A phenylalanine sits in a loop of our target, presenting a flat, greasy ring of the kind that protein interfaces often gather around. The target is a bacterial molybdopterin synthase sulfur carrier subunit, and the binder is a nanobody of 118 residues. Every structure here is a prediction, and every verdict on binding is drawn from those predictions, with nothing measured.

Here is the target: MNHEPISEDIQITVKLFAIFQEILATDEMQITLASGTSVSQIFDRLVSQHPHLEKWRSLTRYAVNLNFAEPQTILKNGDEVALIPPVSGG

And here is the starting nanobody: QVQLQESGGGLVQPGGSLRLSCAASGSDFRIKVTGWYRQVPGKERELVATITSSGETDFADSARGRFTISRGNAKNTVYLQMNNLKPEDTAVYYCWSLFVLGGMSDTWGQGTQVTVSS

Predicted structure:
Amino acid sequence: MNHEPISEDIQITVKLFAIFQEILATDEMQITLASGTSVSQIFDRLVSQHPHLEKWRSLTRYAVNLNFAEPQTILKNGDEVALIPPVSGG
Amino acid sequence: QVQLQESGGGLVQPGGSLRLSCAASGSDFRIKVTGWYRQVPGKERELVATITSSGETDFADSARGRFTISRGNAKNTVYLQMNNLKPEDTAVYYCWSLFVLGGMSDTWGQGTQVTVSS
């Protein structure tokens, strides 16, 4: 049964730290995303459930598999993403 | 396991300076980011400054131009130099670190009180 428009979804582990861990009340979540999704689009998923997070979007840094990543970095199945807390500006 | 040990807090007059230290200890870990947060009772913890393992730094607007963050010669020690301190800088300051030990994890220090008062 392979009727999905994109041939496969990807499974991403999101690690939450510092204030994100406190706000979301968890240290880790699994997210299913479409193939071709960028790391910053994880924030879209979080905001849909926690609208108050929108104000931190532009301040958030990302790490993919233990290395800092640009927001446009394309995710692969099994990637671990860390949301690194906002620094100043906003 | 990684443990963070803060020091350097205290009472200081407005316009004064303090230097906070954060030393990380443990085995087989590698630091990715170290940061300083602060918390005033009744308020959410806020980020003050960060430094990455490559030496990149960033600061909250309230700290920019007054505070600096640096890594010491001793492995896994980070300093926060706070100059021109103001009463609104009064808070408990927490060291926070993101590190690799097998997987990616974080930890917090116990906190050190900074009080800016005449």

We number straight along each chain, without an antibody numbering scheme. Every replacement is in the binder, and each round is built on, and compared with, the best design so far. At the outset, the calculation cannot place the nanobody on the target with confidence.

Round one pairs Lys32 to Arg, in CDR1, with Trp96 to Lys, in CDR3. Neither original residue has a contact we can trust. The pair ranks lower. The variant has no reliable placement either, and we cannot divide the blame between the replacements.

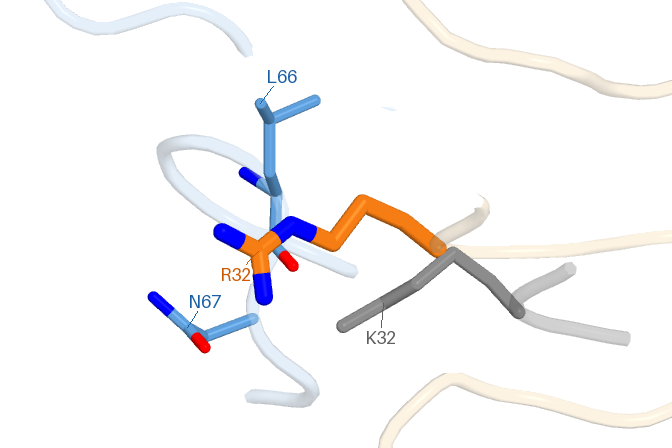
Lys32 to Arg with target Leu66 and Asn67, showing the old side chain in gray, the new one in orange and the target's residues in blue. Throughout, dashed lines are the polar contacts of just the one model drawn; the text counts only contacts that most of the models share.

Round two takes Glu56 to Trp in CDR2, where the glutamate has no known partner. Predicted affinity decreases. Trading a charge for a large ring leaves the binding mode unresolved, so contacts offer no explanation.

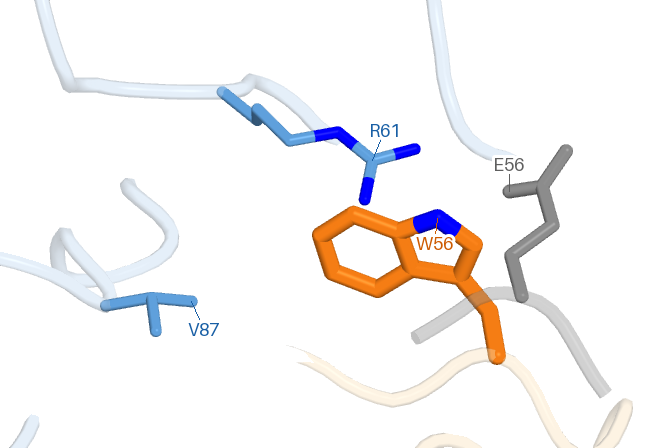
Glu56 to Trp, with target Arg61 and Val87.

In round three, Lys32 to Arg comes with Leu98 to Phe in CDR3, again at positions without established contacts. The calculation disfavors the combination. The complex stays uncertain, and although arginine has now appeared in two lower-ranked designs, it has not been tested alone.

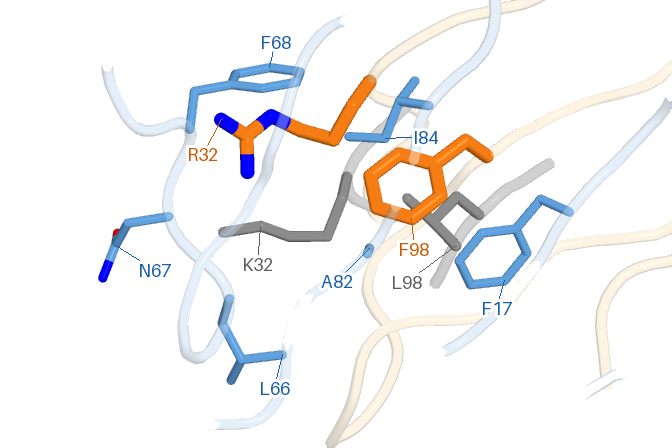
Leu98 to Phe and Lys32 to Arg, with target Phe17, Leu66, Asn67, Phe68, Ala82 and Ile84.

Round four is Asp106 to Leu in CDR3, where we cannot yet say what the aspartate touches. This is expected to reduce affinity. Leucine is similar in size but cannot form side-chain hydrogen bonds, though without a dependable structure we cannot tell whether that matters.

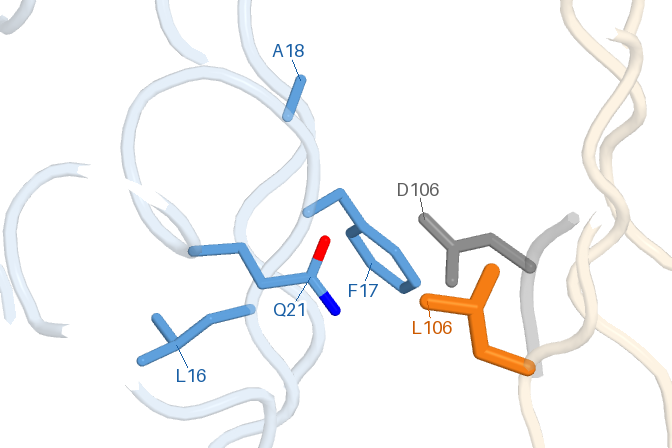
Asp106 to Leu, with target Leu16, Phe17, Ala18 and Gln21.

Round five changes Trp96 to Phe, with the tryptophan's partners still unknown. The design ranks lower. The smaller ring brings no credible placement, and the cause remains open.

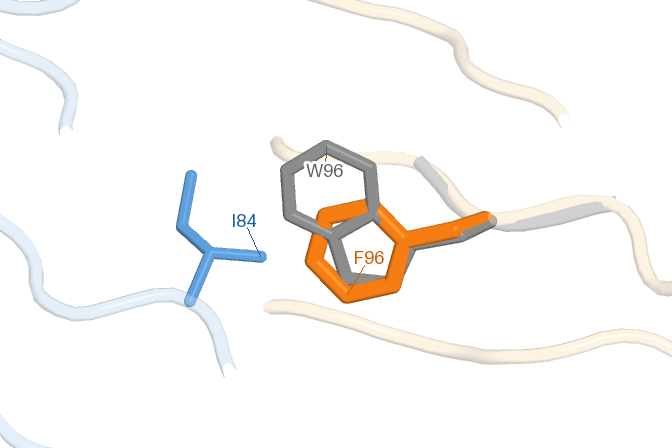
Trp96 to Phe with target Ile84, the old binder laid onto the new pose.

For round six we have Leu98 to Asn, at a leucine with no assigned contacts. The replacement is predicted to be damaging. Losing hydrophobic surface could be the reason, but the model is too unsettled to show it.

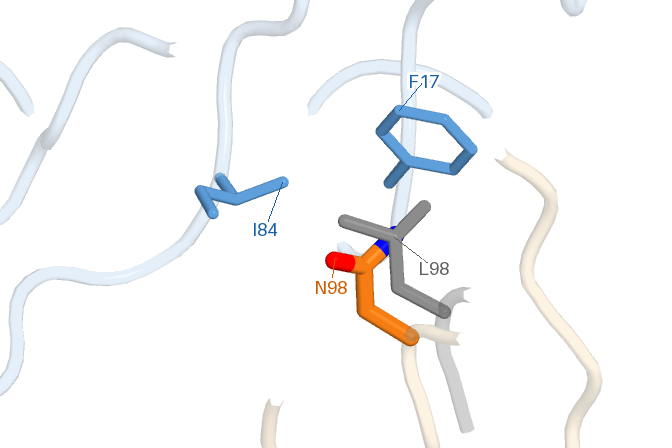
Leu98 to Asn, with target Phe17 and Ile84.

Round seven combines Glu56 to Asp with Asp106 to Leu, neither original having a defined partner. Predicted affinity decreases, and the placement is still unreliable. Leucine was already disfavored alone, so we learn little about the shorter acid. The starting nanobody remains the best design so far.

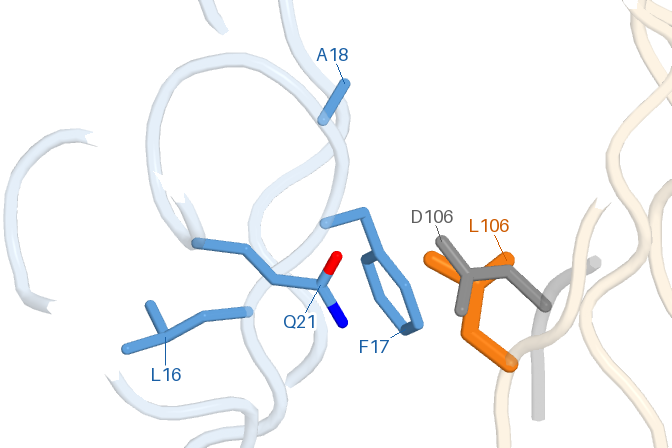
Asp106 to Leu, with target Leu16, Phe17, Ala18 and Gln21.

Round eight replaces Lys32 with Phe, the lysine having no trustworthy contacts. The calculation favors it, and we carry it forward. For the first time the nanobody has a confident position, with the new ring resting against target Ala63, Leu66, Asn67, Phe68 and Ile84. That patch is mostly nonpolar. A rigid aromatic ring can plausibly fill it and anchor CDR1, whereas a flexible, charged lysine would be costly to bury there.

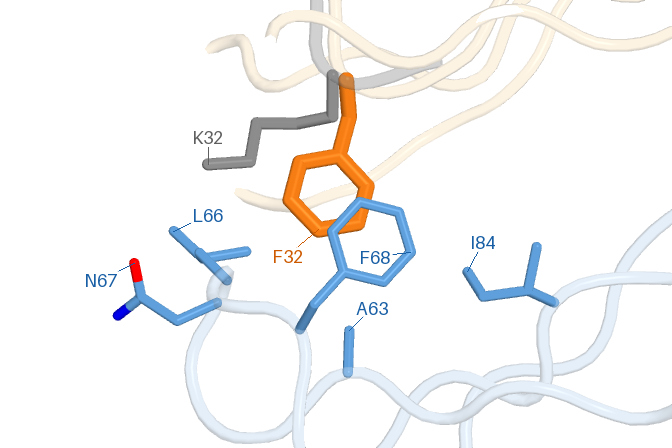
Lys32 to Phe, with target Ala63, Leu66, Asn67, Phe68 and Ile84.

Round nine is Thr50 to Val in CDR2, where the threonine lies against target Val87. The variant ranks lower. It also loses the confident placement. Valine has nearly the same shape, with a methyl in place of the hydroxyl, so the hydroxyl may matter, although we see no hydrogen bond from it to the target.

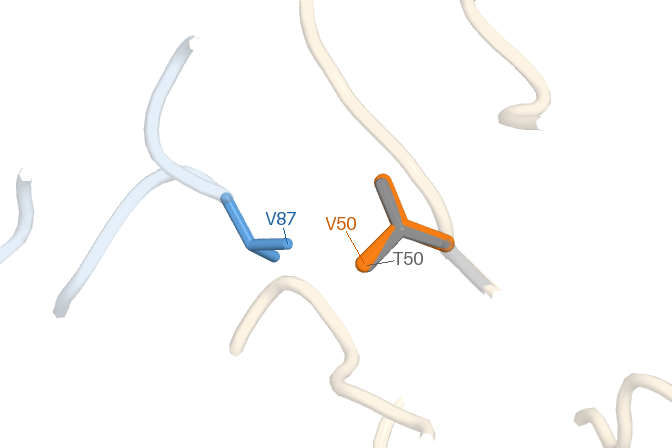
Thr50 to Val with target Val87, the variant laid onto the earlier design's pose.

Round ten lengthens Asp106 to Glu. In the best design so far, the aspartate sits against target Phe17. Predicted affinity increases sharply, and the glutamate stays. It keeps the contact with Phe17 and adds hydrogen bonds to the target's Ala18 backbone and to Gln21. One extra methylene probably lets the same carboxylate reach partners that were too distant before. The framework gains as well: binder Glu46 now meets target Ser88, and the backbone of binder Leu47 forms hydrogen bonds with that serine, including one to its backbone. The whole nanobody may be seating better.

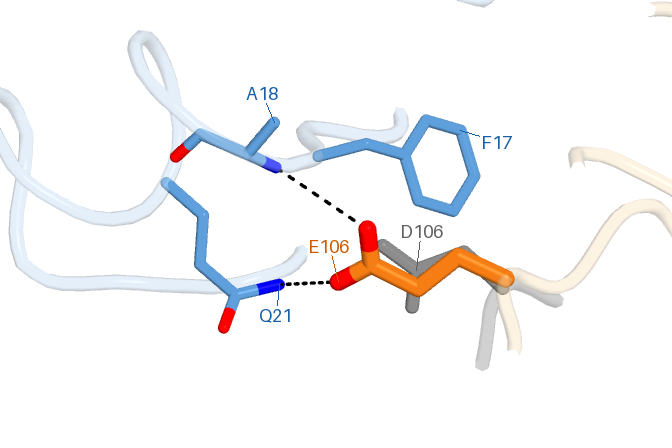
Asp106 to Glu, with target Phe17, Ala18 and Gln21.

In round eleven we take Thr50 to Gln, the threonine now only grazing target Val87. This is predicted to be highly damaging. Yet glutamine makes fuller contact with Val87, and binder Asp58 gains a salt bridge with target Arg61, so the contacts do not explain the loss. Taken with the valine result, it suggests that this position needs to be both small and polar.

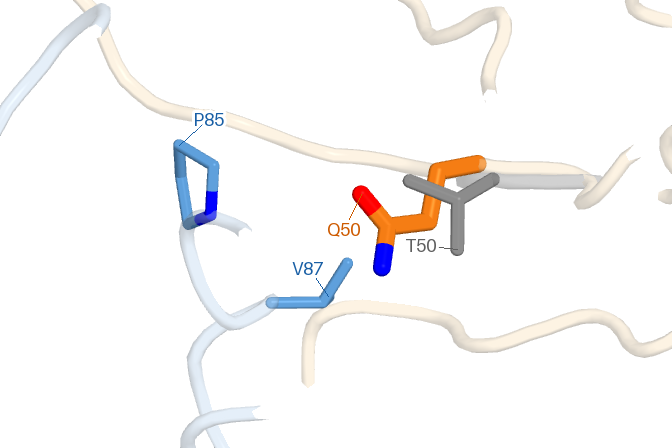
Thr50 to Gln, with target Pro85 and Val87.

Round twelve reverses a charge, Glu56 to Lys, where the glutamate forms a salt bridge with target Arg61. The reversal is predicted to be tolerated, ranking about the same, and we keep the glutamate. The lysine puts a positive charge near the arginine at no clear cost. Perhaps this pair is exposed to water, which screens charges and leaves long polar side chains free to move apart. Tryptophan was disfavored here earlier, so the tolerance may not extend to a bulky ring.

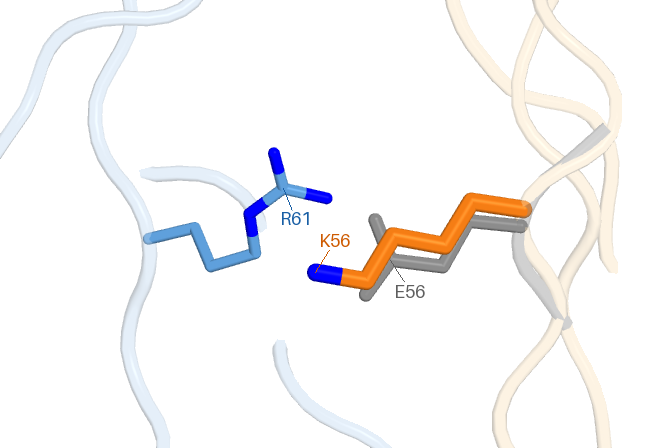
Glu56 to Lys, with target Arg61.

Round thirteen brings Val33 to Leu in CDR1 and Ser105 to His in CDR3. The valine rests on target Phe68, while the serine just brushes target Phe17. Together they are expected to enhance affinity, and both join the best design so far. Leucine trades the Phe68 contact for a light touch on target Ile84, histidine still only brushes Phe17, and binder Trp96 gains contact with target Ala18. The benefit may be indirect, through the way the loops settle, and we cannot credit either replacement alone.

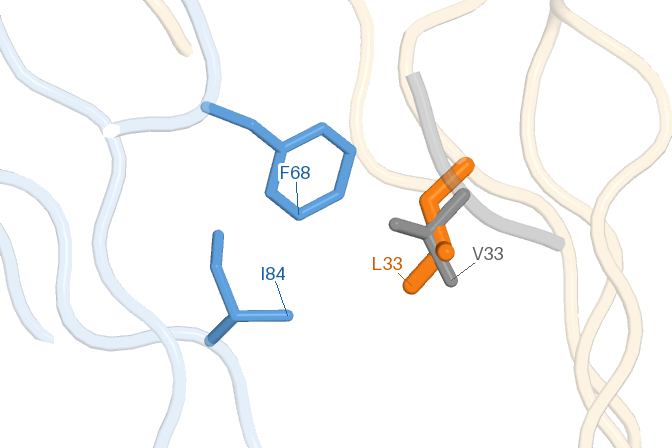
Val33 to Leu, with target Phe68 and Ile84.

Round fourteen joins Thr50 to Val with Asp58 to Phe in CDR2. The threonine skims target Val87, and the aspartate lies against it. The pair ranks far lower. Both new side chains contact Val87, and the phenylalanine also reaches target Arg61, but a hydrogen bond from the binder's Leu47 backbone to target Ser88 disappears. Added nonpolar bulk may disturb that neighboring framework contact. Since valine was already disfavored alone, the phenylalanine's share is unclear.

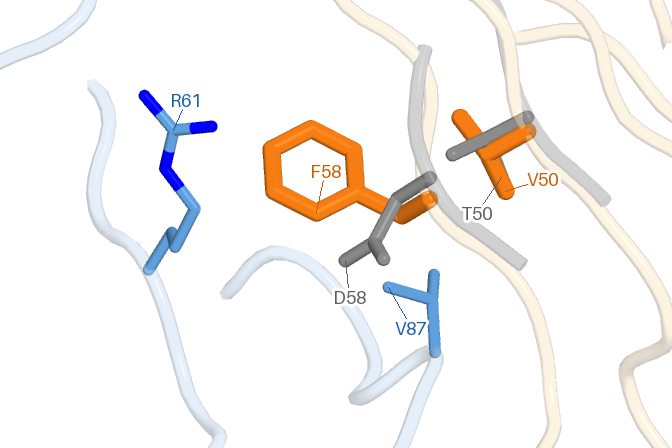
Asp58 to Phe and Thr50 to Val, with target Arg61 and Val87.

Round fifteen adds a hydroxyl, Phe32 to Tyr. The phenylalanine currently nestles among target Ala63, Asn67, Phe68 and Ile84. Predicted affinity decreases steeply. The confident placement is gone, so we can only infer that the patch lacks room, or a hydrogen-bonding partner, for a polar group at the ring's tip.

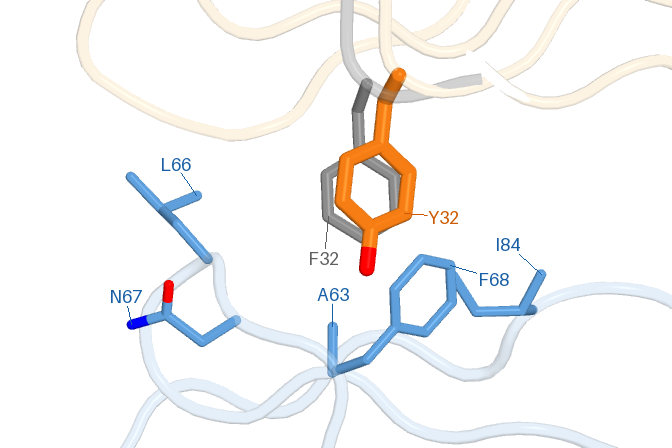
Phe32 to Tyr, with target Ala63, Leu66, Asn67, Phe68 and Ile84.

Round sixteen makes two CDR1 replacements, Arg30 to Tyr and Phe32 to Tyr. The arginine lightly touches target Leu66, and the phenylalanine occupies the same patch as before. The calculation strongly disfavors them. Again there is no reliable complex. Tyrosine at 32 is enough to do that alone, so we can only say that tyrosine at 30 fails to rescue it.

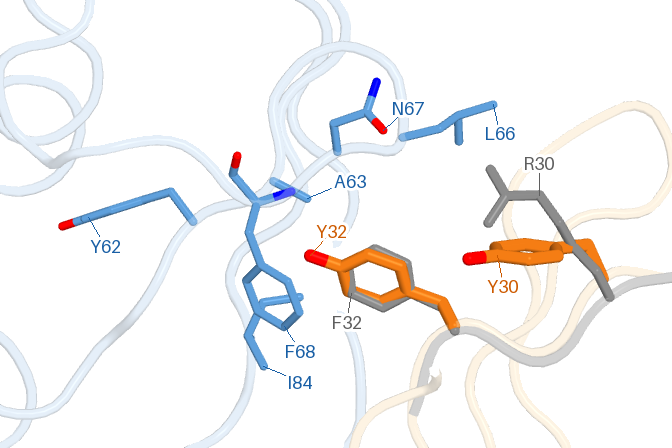
Phe32 to Tyr and Arg30 to Tyr with target Tyr62, Ala63, Leu66, Asn67, Phe68 and Ile84, the variant laid onto the earlier design's pose.

Round seventeen is Phe32 to Leu, replacing the ring that contacts target Ala63, Asn67, Phe68 and Ile84. It is expected to reduce affinity greatly. Leucine reaches only target Leu66 and Phe68. Binder Leu33 picks up Phe68, but binder Tyr37 loses target Ala18, and the salt bridge from binder Glu56 to target Arg61 breaks. Being hydrophobic is apparently not enough: the ring's length and flatness seem to hold the rest of the interface in place.

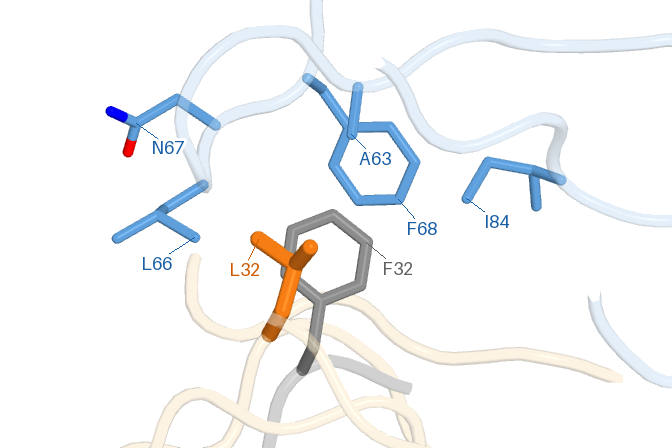
Phe32 to Leu, with target Ala63, Leu66, Asn67, Phe68 and Ile84.

Round eighteen combines Thr50 to Val with Val100 to Leu in CDR3. The threonine is at the margin of target Val87, and the valine leans on target Leu66. This design ranks much lower. The new residues contact those same partners, but binder Phe32 loses target Ile84, and binder Tyr37 and Trp96 both lose target Ala18. The nanobody may have shifted, though with valine at 50 already suspect, we cannot pin that on the leucine.

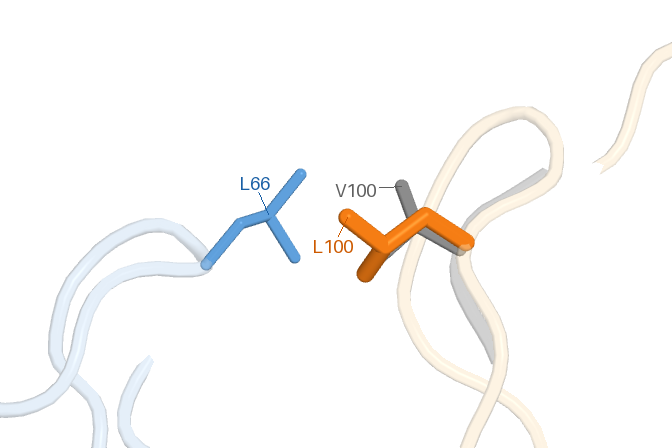
Val100 to Leu, with target Leu66.

The best design overall is therefore the one from round thirteen, carrying Lys32 to Phe, Val33 to Leu, Ser105 to His and Asp106 to Glu. It ranks far higher than the start, and its predicted interface is confident.

Here is its sequence: QVQLQESGGGLVQPGGSLRLSCAASGSDFRIFLTGWYRQVPGKERELVATITSSGETDFADSARGRFTISRGNAKNTVYLQMNNLKPEDTAVYYCWSLFVLGGMHETWGQGTQVTVSS

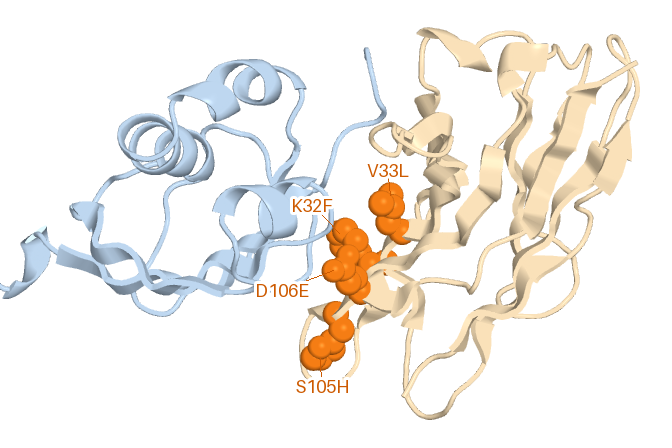
The whole final complex, with the target in pale blue, the binder in pale orange and the side chains that differ from the start as orange spheres.

So what does this target want? The predictions favor two anchors. One is phenylalanine at binder position 32, against the target's Ala63, Asn67, Phe68 and Ile84. The other is glutamate at binder position 106, long enough to lie along target Phe17 and hydrogen bond to Gln21 and the Ala18 backbone.

Around them, the modelled interface relies on nonpolar side chains: binder Leu98, Val100 and Met104 cover target Phe17 and Leu66, while binder Tyr37, Trp96 and Trp108 gather around target Ala18. Binder Met104 also hydrogen bonds through its backbone to target Lys15, and binder Arg45 pairs with target Glu22. Near the target's tail, binder Leu47 holds Val87 and Ser88. Most of these supporting positions were never varied.

The calculation also favors leucine at 33 with histidine at 105, as a pair, and the small, polar threonine at 50, while accepting either charge at 56. It argues against tyrosine or leucine at 32, against valine or glutamine at 50, and against adding bulk beside target Val87 simply to make more contact.